The target is a RinA family phage transcriptional regulator from Eubacteriales.

Target sequence, possibly one domain of the protein: MQAEEIMEKKIASAMEVCKKYNRIKADGKKAEAVWKYNLDMAADAKYPKETEMYEEYADKALAGFKASIKWLKIVDRAMRMVLPYEAEQVLIQHFVEGKPLKSIRGGRNQYMSRTTATKYKKIGIQKLADNISSVEADLKKLEETLENSL

Starting nanobody, numbered sequentially along the chain: QVQLVESGGGLVQPGGSLRLSCAASGFFFSNYLMGWFRQDPGKEREFVAALSPVDDSTAYADSVKGRFTISRDNAKNTLYLQMNNPKPEDTAVYYCARSTQWGLDLTVSEVDYWGQGTQVTVSS

Computed backbone of the complex, before any changes:
Amino acid sequence: MQAEEIMEKKIASAMEVCKKYNRIKADGKKAEAVWKYNLDMAADAKYPKETEMYEEYADKALAGFKASIKWLKIVDRAMRMVLPYEAEQVLIQHFVEGKPLKSIRGGRNQYMSRTTATKYKKIGIQKLADNISSVEADLKKLEETLENSL
Amino acid sequence: QVQLVESGGGLVQPGGSLRLSCAASGFFFSNYLMGWFRQDPGKEREFVAALSPVDDSTAYADSVKGRFTISRDNAKNTLYLQMNNPKPEDTAVYYCARSTQWGLDLTVSEVDYWGQGTQVTVSS
């Protein structure tokens, strides 16, 4: 596989990471709620077999919740390492905070033009791809653990 | 039949070290927030340390920070308290504690199961 094709695949993968960020966060919150609910049910259960059943459900949900926390920490770290500052801010404000491209603030707290924000979005995703390249398989495994817990 | 059984207590000299163990059974150990408390005669139980089931983050009482370390081995269902550089004021009965609470600022009212305790005595 040519170097250009490998890089294009890594950029596409980084774009997908950005797009699913808030879904991973929301699914993690669901897994946390399922974990806590089943622990409460285990504590209230009358029979040992029921207690064991609820604890098994809690264990699976906890694994998913842990996976979401680790995924978010890895991606947050990778985004915070993006340079220049404007590219980092476009990734965070657009994909994490949900702001439209015309609402993004750069240096000196100034709005960017949509054209400038689009340029920095592209740069940001390219740099993010570099920052996550060694951990793409780990991120995918964490996603699968979270999906299986729900 | 949740059981928490502490061991490893005894006499230790100042500046020495001691490791307490808490063997847990009757529940899925890895799901729960676990902690250590201690108690002087005639006083309320005092928080010492807590360990999160989520990310193994820890919290410590100010009086033991930097000297004590909480840890666990989920394969052995065992909680530990490593006591380095103990002082005479660390003399107490130490209790293993389980909680269904999520926060590391664990209080006595949030503990749903206690061990029987193990005496630690730090010579003066």

All structures and binding effects here are computed predictions, not experimental measurements.

## Candidate 1: F27L

The binder's F27, in CDR1, only grazes target E55. What does F27L do to binding?

Prediction: It impairs binding. The model finds no reliable pose, and the starting design remains the template. So light a contact hardly explains the loss, though the ring may help shape the loop.

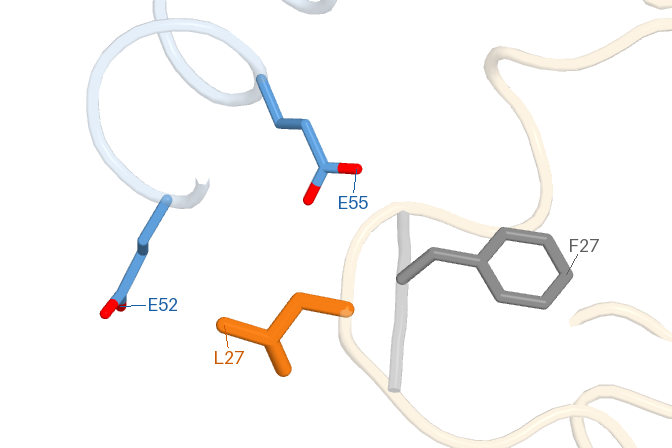
F27L near target E52 and E55, with the old side chain gray, the new one orange and target residues blue. Dashes in these pictures mark polar contacts in a single prediction; the text follows the consensus of the predictions, so the two can differ.

## Candidate 2: F29V and D55E

The binder's F29, in CDR1, has no steady contact, while its D55, in CDR2, just reaches target K73. Do F29V and D55E make a stronger binder?

Prediction: Yes, much stronger, and this becomes the template. Binder E55 packs against target I69 and forms a salt bridge with K73, while V29 stays out of contact. Binder N31 gains hydrogen bonds, though P53 loses one. Glutamate's extra carbon plausibly brings the charge within reach of the lysine, but neither replacement is tested alone.

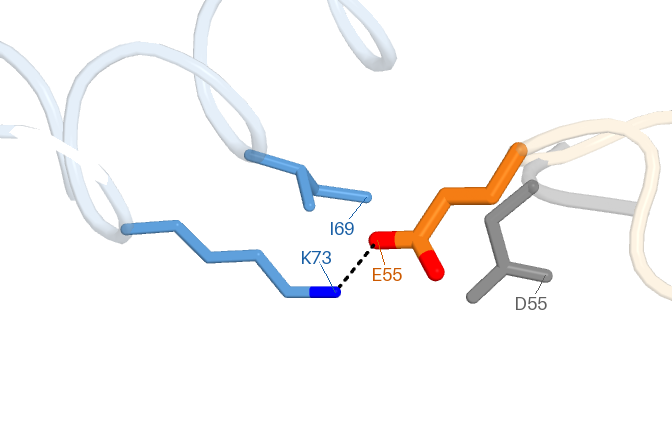
D55E with target I69 and K73.

## Candidate 3: S30L

In CDR1, binder S30 brushes target D59 and L62. Is S30L a downgrade from the template?

Prediction: No, essentially a lateral move, so the template stays. Leucine packs against target D59, and binder F28 and W102 pick up contacts. A greasy side chain probably earns little beside a charged aspartate.

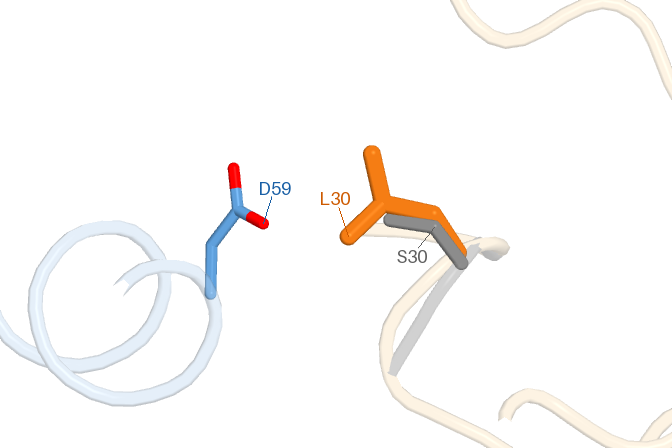
S30L with target D59.

## Candidate 4: Y32F

The binder's Y32, also in CDR1, rests against target L39 and E55 and hydrogen-bonds to that glutamate. How does binding respond to Y32F?

Prediction: It is greatly impaired, and the replacement is dropped. Phenylalanine keeps L39 but loses both contacts with target E55, and binder N31 loses a backbone hydrogen bond to target W35. Only a hydroxyl has been removed, which suggests this position needs a polar partner for the glutamate.

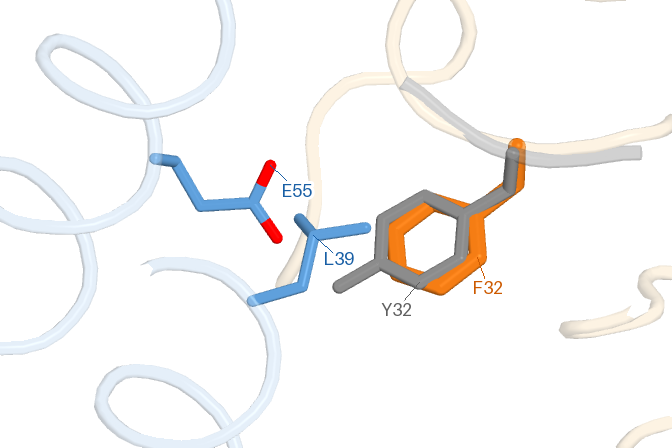
Y32F with target L39 and E55.

## Candidate 5: G26S and N31H

In the binder's CDR1, G26 skims target T51. Binder N31 packs against target L39, A58 and D59 and hydrogen-bonds to W35, E55 and D59. Is the G26S and N31H variant a stronger binder?

Prediction: No, it is far weaker, with no dependable pose, and the template stands. Histidine may not fit asparagine's hydrogen-bond network, or the loop may need glycine's flexibility. The pairing leaves the cause open.

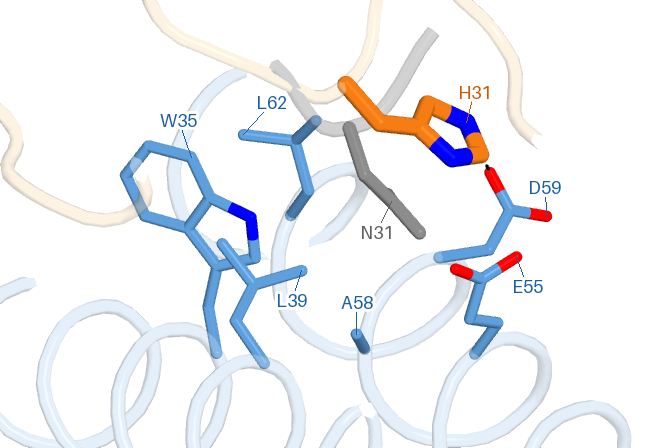
N31H with target W35, L39, E55, A58, D59 and L62.

## Candidate 6: Y32R

The template still has Y32, packed against target L39 and hydrogen-bonded to target E55. Should Y32R count as a downgrade?

Prediction: No, an upgrade, and it becomes the template. Arginine keeps the L39 packing and forms a salt bridge with target E55. Binder F28 and S30 also engage target D59, and W102 reaches L39. Tyrosine, phenylalanine and arginine all touch the leucine, so the likely difference is what they offer the glutamate: a hydrogen bond beats nothing, and an opposite charge does better still.

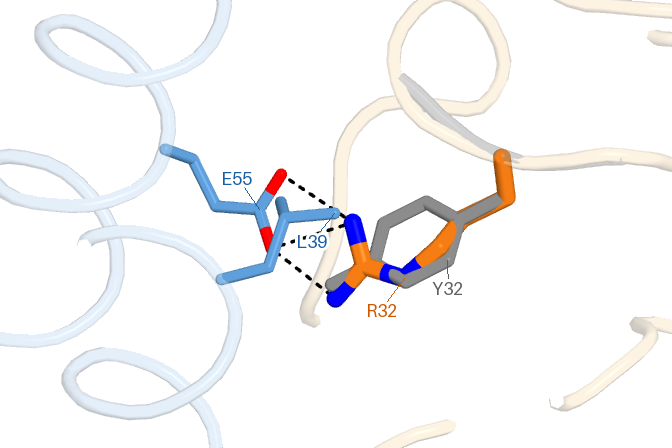
Y32R with target L39 and E55.

## Candidate 7: F27I and F28M

Binder F27 has just a glancing contact with target E55. Its neighbour F28 lies against target E55, E56 and D59, with a backbone hydrogen bond to E55. What is the effect of F27I with F28M?

Prediction: Binding is severely impaired, and both are discarded. No convincing pose emerges. This echoes F27L and fits a structural role for the ring at 27, although losing F28's broad packing surface could also contribute.

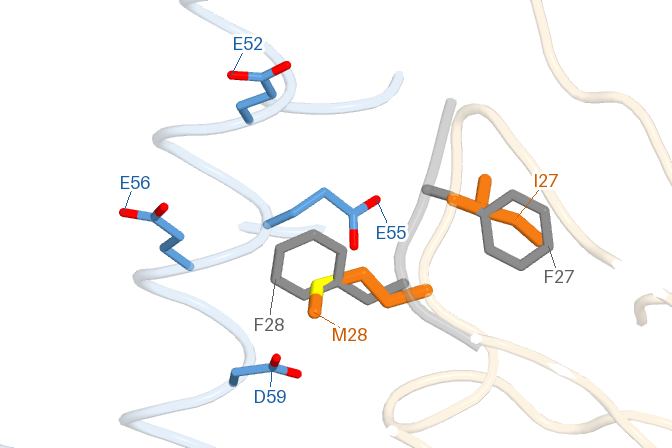
F27I and F28M with target E52, E55, E56 and D59.

## Candidate 8: Q101R

The binder's Q101, in CDR3, makes no lasting contact with the target. Does Q101R bind more strongly?

Prediction: Yes, and it is the new template. Arginine forms a salt bridge with target D40, and the pose shifts. Binder R98 now pairs with target E55, P53 packs against L62, and the S30 backbone hydrogen-bonds to K66, while F28 lets go of target E55 and E56. The two new salt bridges seem to outweigh that loss on this acidic surface.

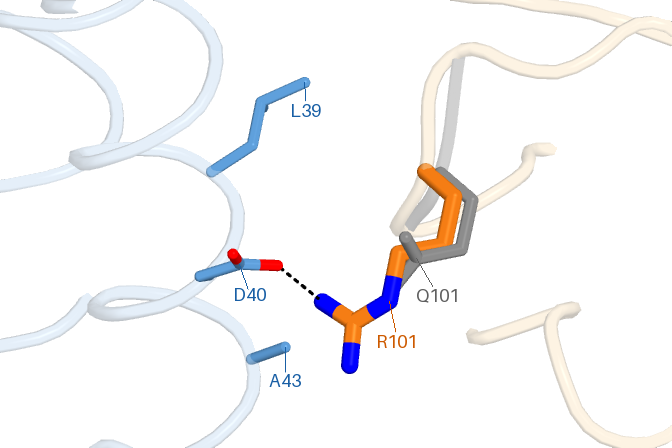
Q101R with target L39, D40 and A43, the old binder laid onto the new pose.

## Candidate 9: S57D

Binder S57 sits in CDR2 without a steady target contact. Is S57D a step down?

Prediction: No, a sideways step, and the template is kept. Binder R32 and T100 gain packing against target L39 and A43 respectively, but the aspartate itself finds no partner, which probably explains why its charge matters little.

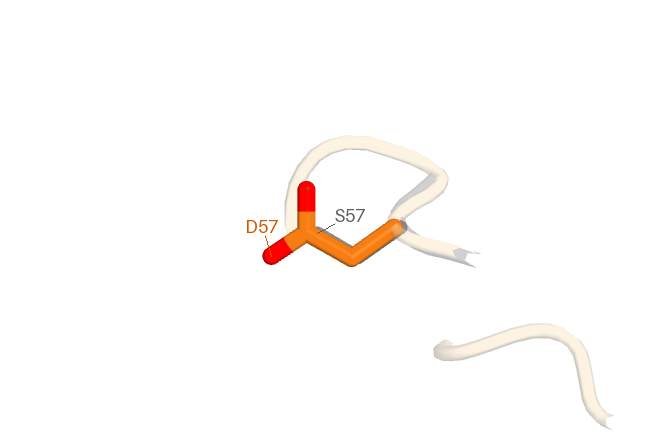
S57D, with no target residue close enough to draw.

## Candidate 10: G103R

In CDR3, binder G103 has no consistent contact either. How would you describe binding after G103R?

Prediction: Essentially unchanged, so glycine stays. The arginine engages nothing, although binder N31 gains a hydrogen bond to target D59. Added positive charge appears useful only where it meets an acidic side chain.

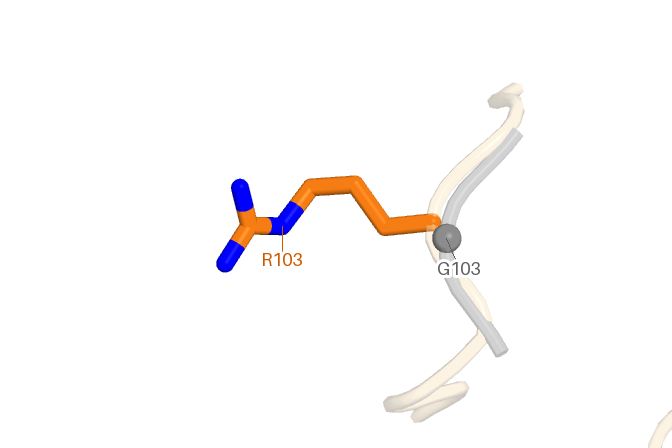
G103R, with no target residue near enough to show.

## Candidate 11: S30N and E55F

Binder S30 hydrogen-bonds through its backbone to target K66, and binder E55 touches I69 while pairing with K73. Do S30N and E55F strengthen binding?

Prediction: No, they weaken it, and neither is kept. Asparagine hydrogen-bonds to target D59, and phenylalanine packs against K66 and I69 without the K73 salt bridge. The pose shifts, restoring binder F28's earlier contacts but breaking R98's salt bridge and P53's hold on target L62 and K66. The lost charge pairs are a plausible cause, though either replacement could be responsible.

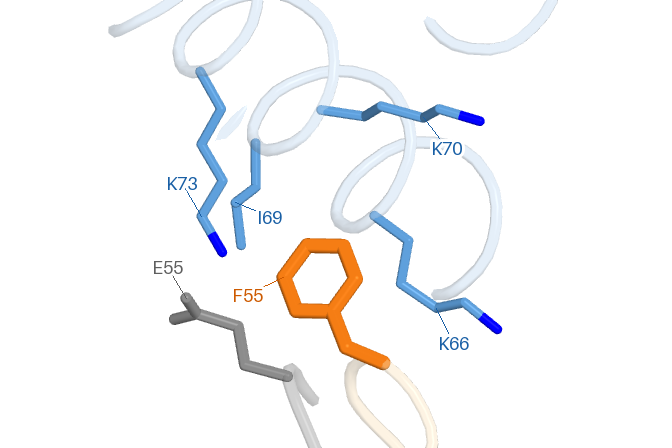
E55F with target K66, I69, K70 and K73.

## Candidate 12: T100S

The binder's T100, in CDR3, lightly touches target L39 and A43. Is T100S a downgrade?

Prediction: No, it comes out about level, leaving the template as it is. Serine grazes the same two residues, and binder R101 adds a salt bridge to target D44 without a clear payoff. Threonine's methyl group seems to contribute little.

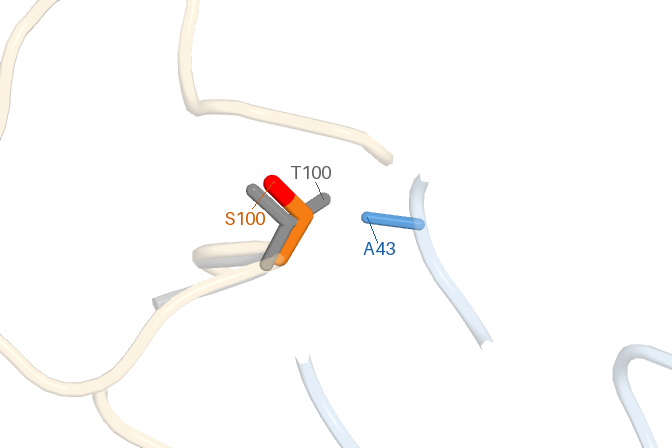
T100S with target A43.

## Candidate 13: R98L

Binder R98, at the base of CDR3, forms a salt bridge with target E55. What happens to binding with R98L?

Prediction: It is heavily impaired, so arginine stays. Leucine makes no steady contact, and the pose shifts. Binder F28 regains its earlier contacts, but R101 loses target D40, S30 loses K66 and P53 loses L62. R98 therefore appears to anchor the whole arrangement that arrived with Q101R.

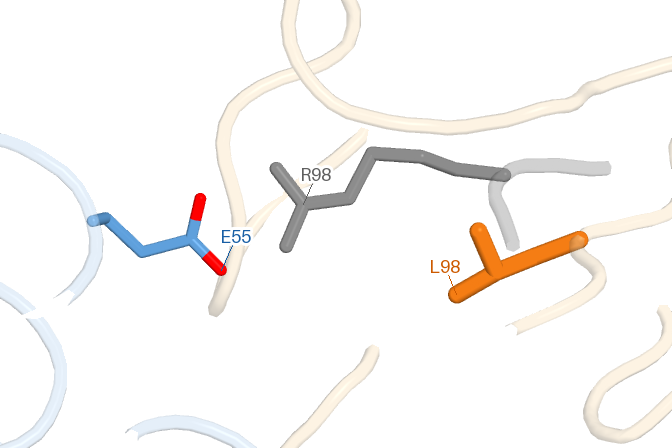
R98L with target E55.

## Candidate 14: E55L

In the template, binder E55 lies against target I69 and pairs with K73. Is E55L a stronger binder?

Prediction: No, it is weaker and is set aside. Leucine packs against target K66, I69 and K70 but cannot form the salt bridge. The pose shifts, and binder S30 and P53 lose their backbone hydrogen bonds to K66. Broader packing apparently cannot make up for the missing charge.

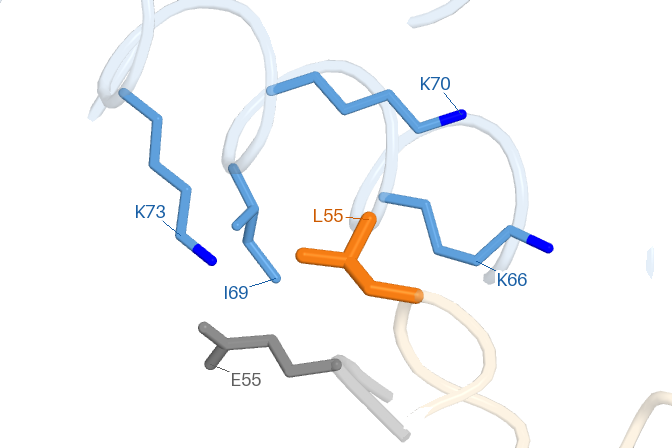
E55L with target K66, I69, K70 and K73.

## Candidate 15: E55R

The same binder glutamate, beside target I69 and K73, now has its charge reversed. Should E55R be considered a downgrade?

Prediction: Yes, a large one, and glutamate is retained. The model cannot settle on a pose. Arginine would face the target's lysines, so repulsion probably explains why it fares worse than neutral leucine.

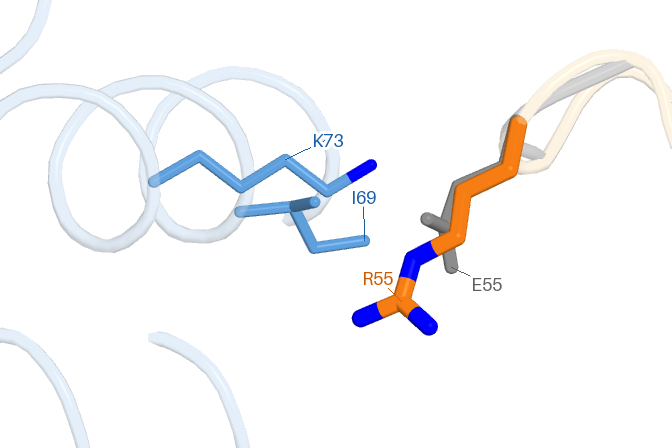
E55R with target I69 and K73, the variant laid onto the earlier design's pose.

## Candidate 16: S57D and T100S

Binder S57 has no steady contact, and T100 only skims target L39 and A43. What do S57D and T100S do together?

Prediction: Binding is about the same, and the template holds. Aspartate remains unpartnered, serine keeps the light contacts, and binder R101 again reaches target D44. As when tried separately, both seem too peripheral to matter.

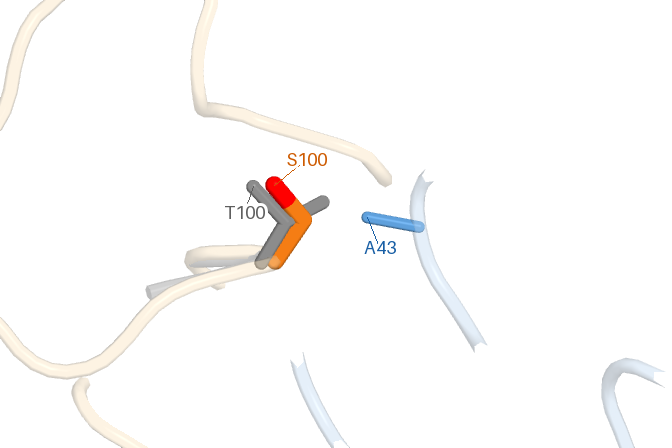
T100S with target A43.

## What this target wants

The best design is candidate 8, which carries F29V, Y32R, D55E and Q101R. It has a confidently modelled interface and is predicted to bind far better than the starting nanobody.

Final sequence: QVQLVESGGGLVQPGGSLRLSCAASGFFVSNRLMGWFRQDPGKEREFVAALSPVEDSTAYADSVKGRFTISRDNAKNTLYLQMNNPKPEDTAVYYCARSTRWGLDLTVSEVDYWGQGTQVTVSS

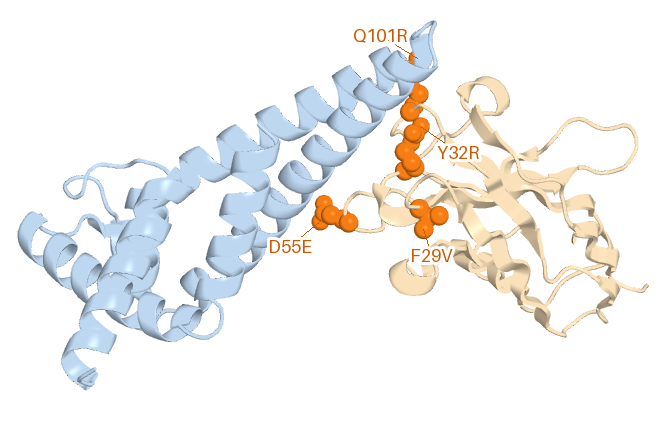
The final complex, with the target pale blue, the binder pale orange and side chains that differ from the start as orange spheres.

The predictions favor matching charges on this helical surface. On the acidic side, that means arginines at binder positions 32 and 98 for target E55, and at 101 for target D40. On the basic side, it means glutamate at binder position 55 for target K73.

Between these pairs, binder P53, V54 and W102 cover target W35 and, among them, L39, L62 and F65. Binder N31 rests against target D59, and the S30 and P53 backbones hydrogen-bond to K66. Positions 53, 54 and 102 are never varied, so the case for their hydrophobic side chains rests on the modelled contacts. Two like-charge pairings also remain untested: binder R72 near target K66, and binder D112 near target E55.

The predictions argue against removing the polar group at binder position 32, losing the charge at 98, or putting a hydrophobic or positive side chain at 55. They also favor keeping F27 and, less certainly, G26, F28 and N31, which are changed only in paired replacements. The changes tried at 57, 100 and 103 bring no predicted benefit: a new charge seems to help only when it has a partner within reach.